Nanobody edits against SpoIVB peptidase

The target was SpoIVB peptidase from Intestinibacillus sp. NTUH-41-i26.

Target sequence: MASDGEVHTGKAVILSNIDGDETKEYEIEILKLMPDARDGRDMLIRITDAGLLAKTGGIVQGMSGSPILQNGKIVGAVTHVLVNNPAEGYGILISNMLDEVLPNVTENAS

Starting nanobody, numbered sequentially along the chain: QVQLVETGGGLVQPGGSLRLSCTASGFTVSINVMTWYRQAPGKQRELVAVIIPLIDKTNYTDSVRGRFTISRDNTKNMVYLQMNSLKPEDTAVYYCNVLYDDSWGQGTQVTVSS

Structure prediction before any mutation:
């Protein structure tokens, strides 16, 4: 069972100002969770917002690093778009974002 | 188009301070996760600081924690790195970026020399 505040598949939103000057929430679905991924592909997402799909076809440049929210909480950020399907892409979980964004500083000590 | 312009580098004595600035276009610093990296000659680029604006959360690599501060100015769409108590090992070219983007600016050289 997922605990309170745990990320799960299903409805979520991304926050972006790609549509004009106003920051808006765009509907997405988290299709799959892969929390042990190595390269910022912790979740597979799909754009479900009809307006965003009509305007852009999906995830576009400038949406990298856009927050993903679920149940009013930030759960991650957009990282990648699928080459063959811009309506789908990947996101990184916020827990891994804080750990993985600060990579291995001890590697450079030698 | 994503563009990042870093400024504010220079030559400074150990113990001194510098403030780096990053002007971003194609991204907004009010919501996107922003980072600072550095690269010393002959070394790999390393992450220095990150800011997650929506929750006002920052984090830093251990070697700079307590000395460097990442911040932002939403009005100017700019990100800053305040660097205090500088040490010779902080000498590097400093880059700002959005998290996981492959576009890099020219960077700004910081040299800390006794």
């Amino acid at each position: 069972m997922a605990s309170d505040g745990e990320v799960h598949t299903g409805k979520a939103v991304i926050l972006s100002n790609i549509d004009g000057d106003e920051t808006k929430e765009y509907e997405i679905e988290i299709l799959k969770l892969m929390p042990d991924a190595r390269d910022g592909r912790d979740m597979l997402i799909r754009i479900t917002d009809a307006g965003l799909l009509a305007k852009t076809g999906g995830i576009v440049q400038g949406m990298s690093g856009s927050p993903i929210l679920q149940n009013g909480k930030i759960v991650g950020a957009v990282t990648h778009v699928l080459v063959n399907n811009p309506a789908e892409g990947y996101g990184i979980l916020i827990s891994n974002m804080l750990d993985e964004v600060l990579p291995n500083v001890t590697e450079n000590a030698s | 188009q994503v563009q990042l312009v870093e400024t504010g580098g220079g030559l400074v004595q150990p113990g001194g301070s510098l403030r780096l600035s990053c002007t971003a276009s194609g991204f907004t610093v009010s919501i996107n996760v922003m980072t600072w990296y550095r690269q010393a000659p002959g070394k790999q680029r390393e992450l220095v600081a990150v800011i997650i604006p929506l929750i006002d959360k920052t984090n830093y690599t251990d070697s700079v924690r307590g000395r460097f501060t990442i911040s932002r100015d939403n009005t100017k769409n700019m990100v800053y790195l305040q660097m205090n108590s500088l040490k010779p090992e902080d000498t590097a070219v400093y880059y700002c970026n959005v998290l996981y983007d492959d576009s890099w600016g020219q960077g700004t050289q910081v040299t800390v020399s006794s």

Every effect on binding described here, like every structure, was computed rather than measured.

The first mutant combined I31R in CDR1 with I52L in CDR2 and scored below the starting design, which remained the baseline. The nanobody's I31 had rested against target L15, S16, T23 and P67, and its I52 against target M97 and L98. The mutant could not be placed on the target reliably, so its contacts were unknown. A charged arginine may have suited the partly nonpolar patch poorly, although the different branching of leucine could also have mattered.

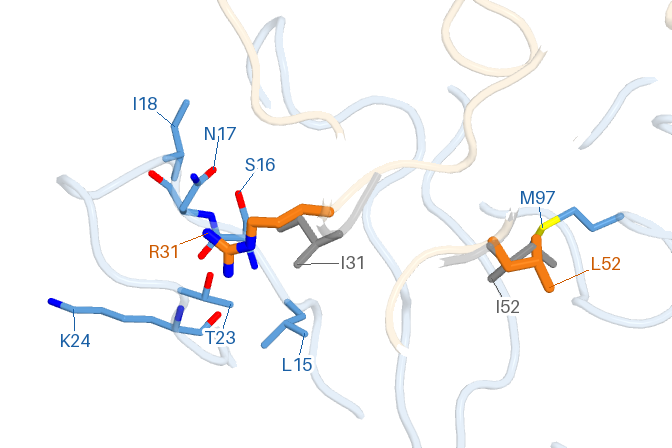
I31R and I52L are laid onto the baseline pose near target L15, T23 and M97, with old side chains gray, new ones orange and target residues blue. Only one of the repeated predictions is pictured each time, with dashes for its possible hydrogen bonds; the text counts only contacts that most of the models share.

L54G with I55K, both in CDR2, gave a predicted loss. In the baseline, L54 touched target L15 and P67, while I55 touched target I74 and I94. No dependable pose emerged for the mutant. Removing one hydrophobic side chain and putting a charge on its neighbor probably left the loop less able to cover these nonpolar residues.

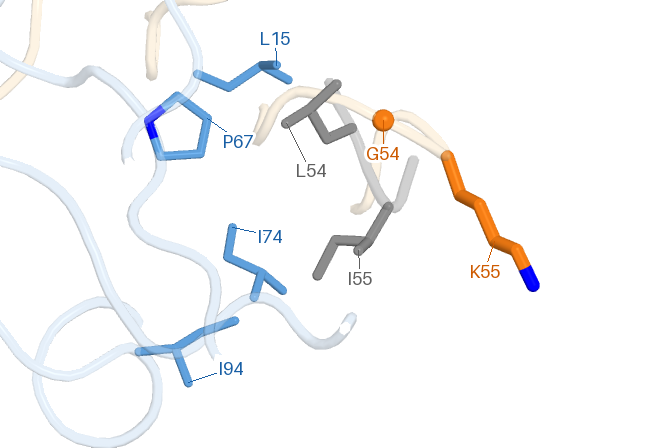
L54G and I55K are laid onto the baseline pose beside target L15, P67, I74 and I94.

A mutant carrying T35V in CDR1 and L54N was predicted to bind more weakly. T35 had made no consistent contact with the target, whereas L54 lay against target L15 and P67. A polar amide on that hydrophobic surface was the likelier cause, but the mutant's placement was uncertain and an indirect effect of T35V could not be excluded.

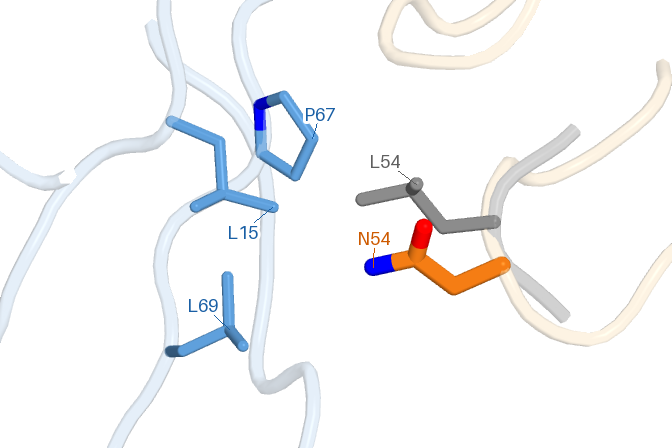
L54N is shown with target L15, P67 and L69.

T28V in CDR1 and D101N in CDR3 were predicted to be tolerated, with no real change, and were not kept. Valine sat more fully against target N17, which threonine had only grazed. D101 had brushed target S64, and the asparagine made similarly faint contacts with target Q61, S64 and E107.

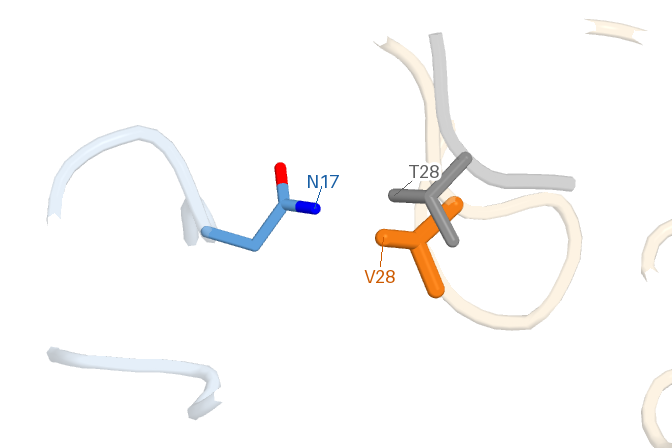
T28V is shown next to target N17.

N32A in CDR1, paired with D101S, scored level with the baseline and was also set aside. N32 had hydrogen bonded to the backbone of target S64 and touched target G65, but neither new side chain held a steady contact. The nanobody shifted, losing among other contacts the backbone hydrogen bond between its V33 and target G65. New hydrogen bonds, from its N59 to the backbone of target V101 and from its Y100 to target E100, may have offset the losses.

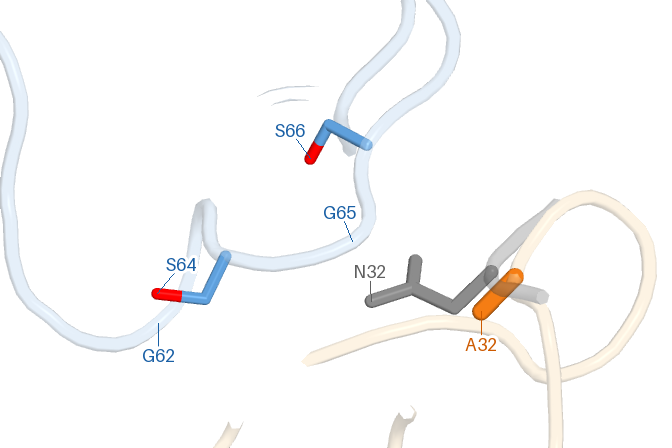
N32A is shown with target G62, S64, G65 and S66.

The predicted effect of I31H together with L99F in CDR3 was negative. Both edits put rings in place of aliphatic side chains, I31 on the patch around target L15 and P67, and L99 against target M97. Either ring may have been the wrong shape for its site, but there was no trustworthy model of the complex to check this against.

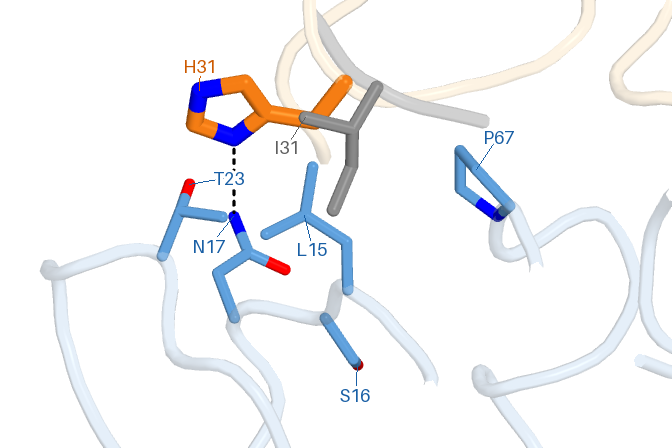
I31H is shown among target L15, S16, N17, T23 and P67.

I31T with N59V in CDR2 was predicted to be damaging. N59 had been only marginally in contact with target L98, and the mutant's binding geometry was unresolved. Threonine is branched like isoleucine but smaller and more polar, so it may have covered target L15 and P67 less well. Arginine, histidine and threonine at position 31 had now all accompanied losses, suggesting a preference for isoleucine, though each came with a second edit.

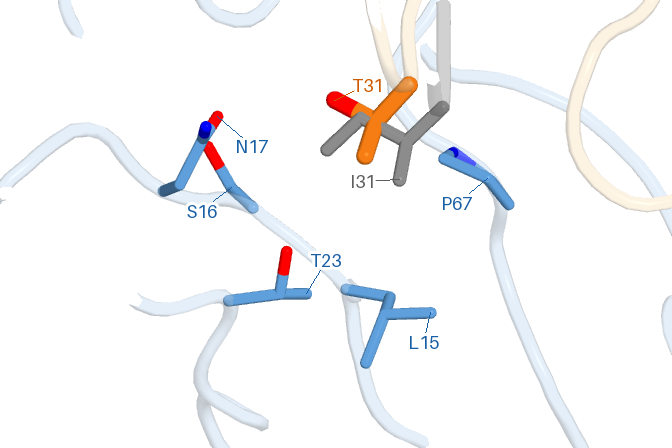
I31T is shown facing target L15, S16, T23 and P67.

Combining N32A with L54A produced a predicted loss. Alanine could not reproduce the side-chain hydrogen bond from N32 to target S64, and it offered much less surface than L54 to target L15 and P67. The new pose was too uncertain to read. Since N32A had been tolerated alongside D101S, suspicion fell mainly on shortening the leucine.

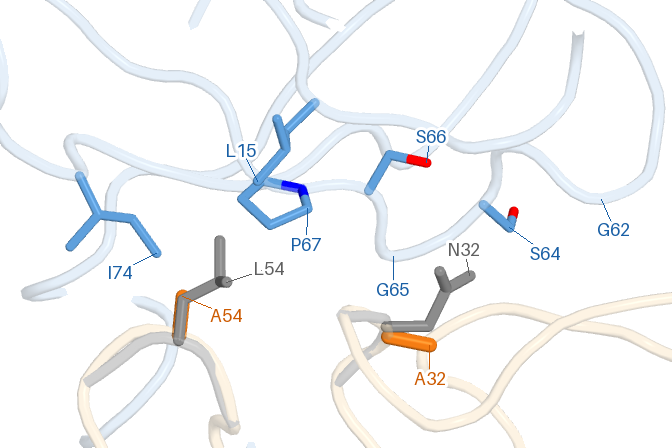
N32A and L54A are laid onto the baseline pose near target L15, S64, G65 and P67.

The mutant with N32Q and, in CDR3, V98T was predicted to bind far more tightly, and it became the baseline. Glutamine kept the asparagine's contacts with target S64 and G65 and added hydrogen bonds to target S66 and the backbone of target G62. V98 had only skimmed target S64 and G65, whereas threonine settled against S64 and hydrogen bonded to both its backbone and its side chain. A longer amide and a new hydroxyl appeared to suit this glycine- and serine-rich stretch, whose small residues leave the backbone accessible, but their contributions could not be separated. Elsewhere, nanobody N59 and R65 gained hydrogen bonds to the backbone of target D99 and E100, respectively, while a few contacts disappeared, including that of I55 with target I74.

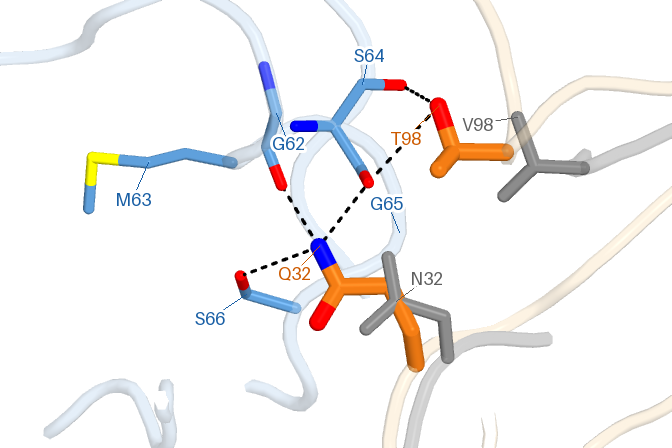
N32Q and V98T are shown along target G62, M63, S64, G65 and S66.

L54Y with T98S scored below this new baseline. Tyrosine retained the leucine's current partners, target P67 and I74, and also reached target I94 and M97. Serine, however, lost the threonine's hydrogen bonds and stayed only just in contact with target S64. The pose moved, breaking the backbone bond between nanobody V33 and target G65. The bulky ring may have displaced the nanobody, or the threonine methyl may have been needed to orient the hydroxyl. In either case, extra contacts at one position did not make a better interface.

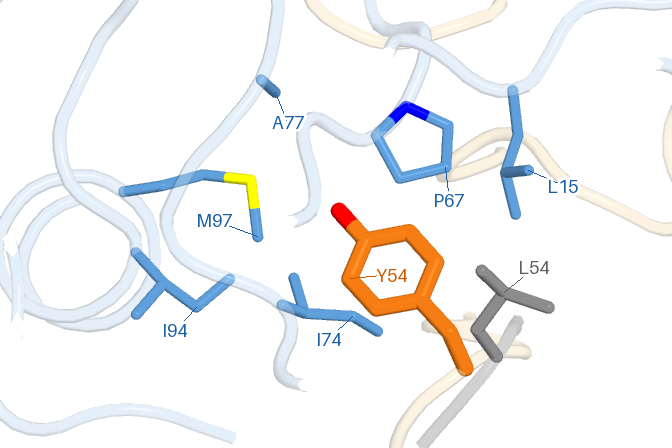
L54Y is shown with target P67, I74, I94 and M97.

L54D, also paired with T98S, gave a large predicted loss. The baseline contacts at stake were again those of L54 with target P67 and I74 and of T98 with target S64, but this time no credible pose was found. The mutant differed from the previous one only at position 54, so aspartate was less acceptable there than tyrosine, plausibly because burying a charge against nonpolar residues is costly.

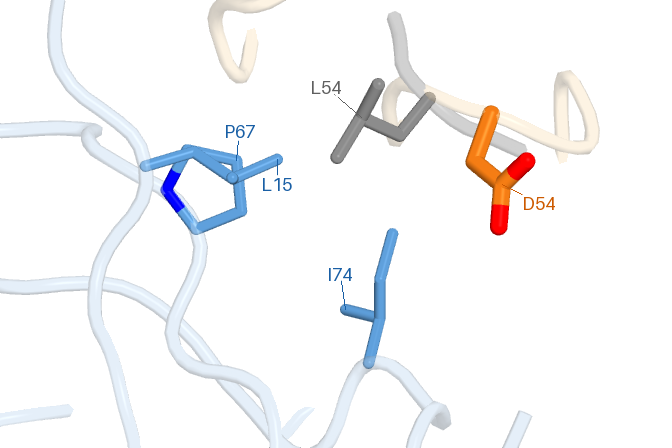
L54D is shown near target L15, P67 and I74.

V50L in CDR2 and D101G were together predicted to be advantageous, and both were carried forward. V50 had scarcely reached target M97 and L102, while the longer leucine made firm contact with M97. D101 had been touching target Q61 and hydrogen bonding to the backbone of target G62; glycine instead bonded to target S64 through its own backbone. Framework residues Y37, Q44 and L47 picked up contacts with target V105, T106 and P103, respectively, although the losses included the bond from T98 to the target S64 side chain. Better hydrophobic filling, a more adaptable CDR3, or both could account for the gain.

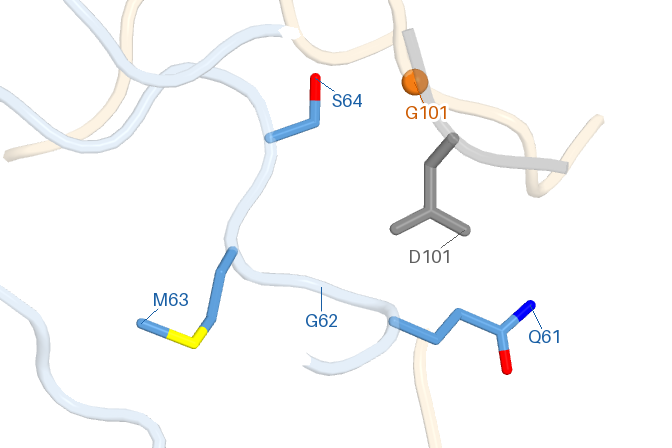
D101G is shown beside target Q61, G62, M63 and S64.

The single CDR1 edit S30G brought a predicted gain and joined the baseline. Neither serine nor glycine made a lasting contact with the target, so direct contacts did not explain the result. Nanobody F27 newly touched target G62, and L99 reached target I92. Glycine permits backbone angles that other residues disfavor, which may have let the loops settle more closely.

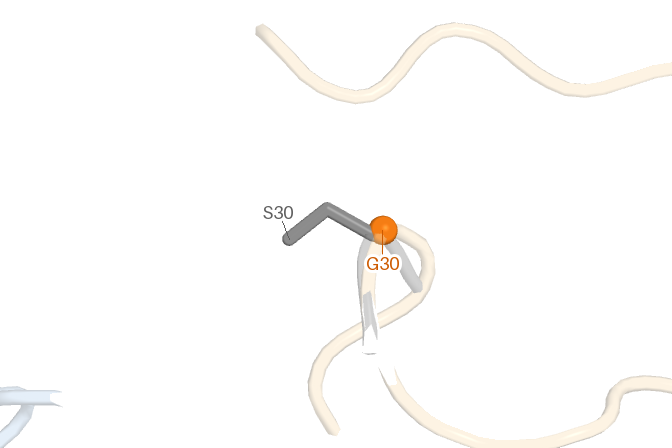
S30G is shown with no target residue close enough to be drawn.

I52F with L99V scored far below the baseline. I52 had been nestled against target I94, M97 and L98, while L99 contacted target I92 and M97 and hydrogen bonded through its backbone to target S64. The mutant could not be positioned with confidence. Phenylalanine may have crowded the target helix, and the shorter valine may have fallen short of it, but neither edit was tested alone.

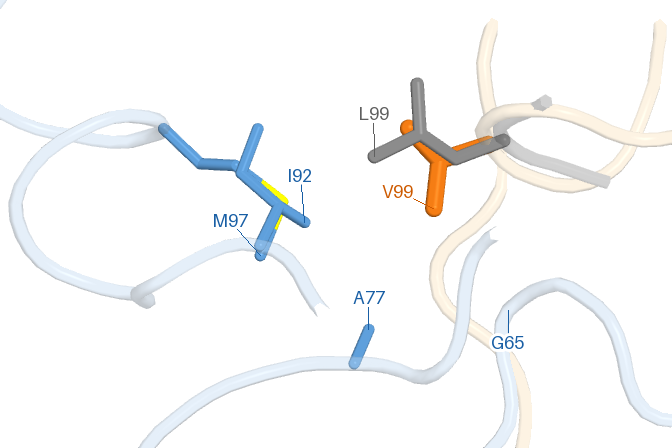
L99V is shown with target G65, A77, I92 and M97.

On its own, K57I in CDR2 had a strongly negative predicted effect. Isoleucine preserved the lysine's contact with target L98 and added one with target M1, and nanobody I55 regained target I74. Farther away, however, F27, T28 and T98 lost their packing against target G62, N17 and S64, respectively. The local contacts did not explain so large a loss, which may have arisen from this loosening of CDR1 and CDR3.

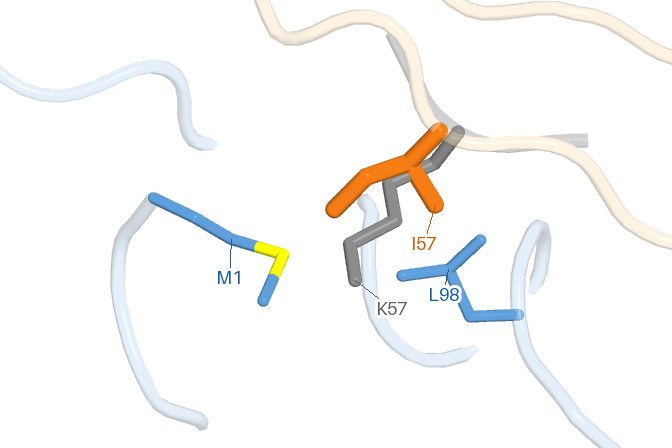
K57I is shown with target M1 and L98.

With F27T in CDR1 and I55Q, the nanobody was predicted to bind more weakly, and the baseline stood. F27 had lain against target G62 and I55 against target M1, and neither polar replacement found a stable partner. Nanobody I31 and L54 also came away from target P67, and T98 lost its packing on target S64. Gains such as a hydrogen bond from Q32 to target S66 apparently did not compensate.

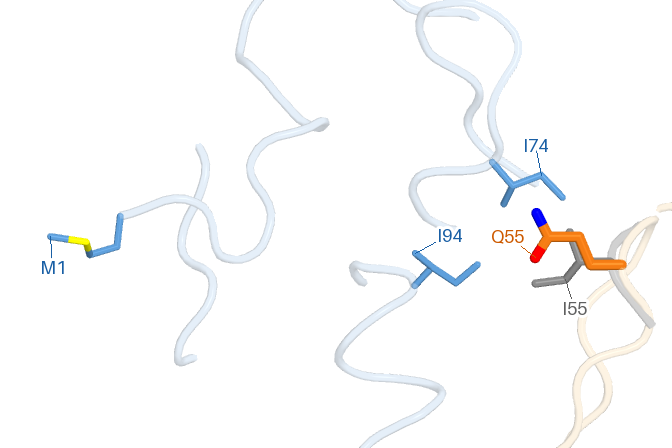
I55Q is shown near target M1, I74 and I94.

The best design carried S30G, N32Q, V50L, V98T and D101G. It was predicted to bind far more tightly than the starting nanobody, and its interface was modelled with confidence.

Final sequence: QVQLVETGGGLVQPGGSLRLSCTASGFTVGIQVMTWYRQAPGKQRELVALIIPLIDKTNYTDSVRGRFTISRDNTKNMVYLQMNSLKPEDTAVYYCNTLYGDSWGQGTQVTVSS

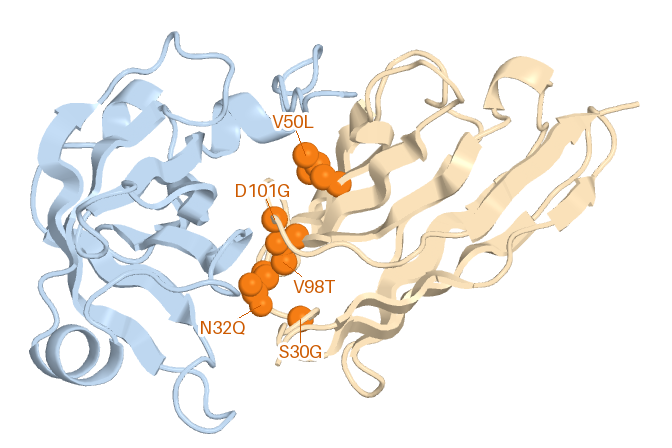
The final complex is shown with the target pale blue, the nanobody pale orange and the side chains that differ from the start as orange spheres.

The predictions favored a binder that offered hydrogen bonds to the target stretch from Q61 to S66. Glutamine at nanobody position 32 and threonine at 98 made the largest gain as a pair, and the backbones of V33, L99 and G101 also bonded to this stretch in the final model. Glycine was preferred to serine at position 30, despite having no steady contact of its own.

Around that polar center, the predictions favored medium-sized aliphatic side chains: I31 and L54 at the patch around target P67, and L50, I52 and L99 around target M97. Nanobody Y100 contacted target D39, G40, T79, H80, N104 and V105, and the framework met the target segment from L102 to T106, although those binder positions were never varied. The predictions also supported keeping K57, with F27 and I55 as a less certain pair. The changes to avoid were K57I and, on the evidence of paired edits only, charged or polar residues at 31, 54 and 55, a shortened side chain at 54 or 99, serine at 98, and aromatic rings at 52, 54 or 99.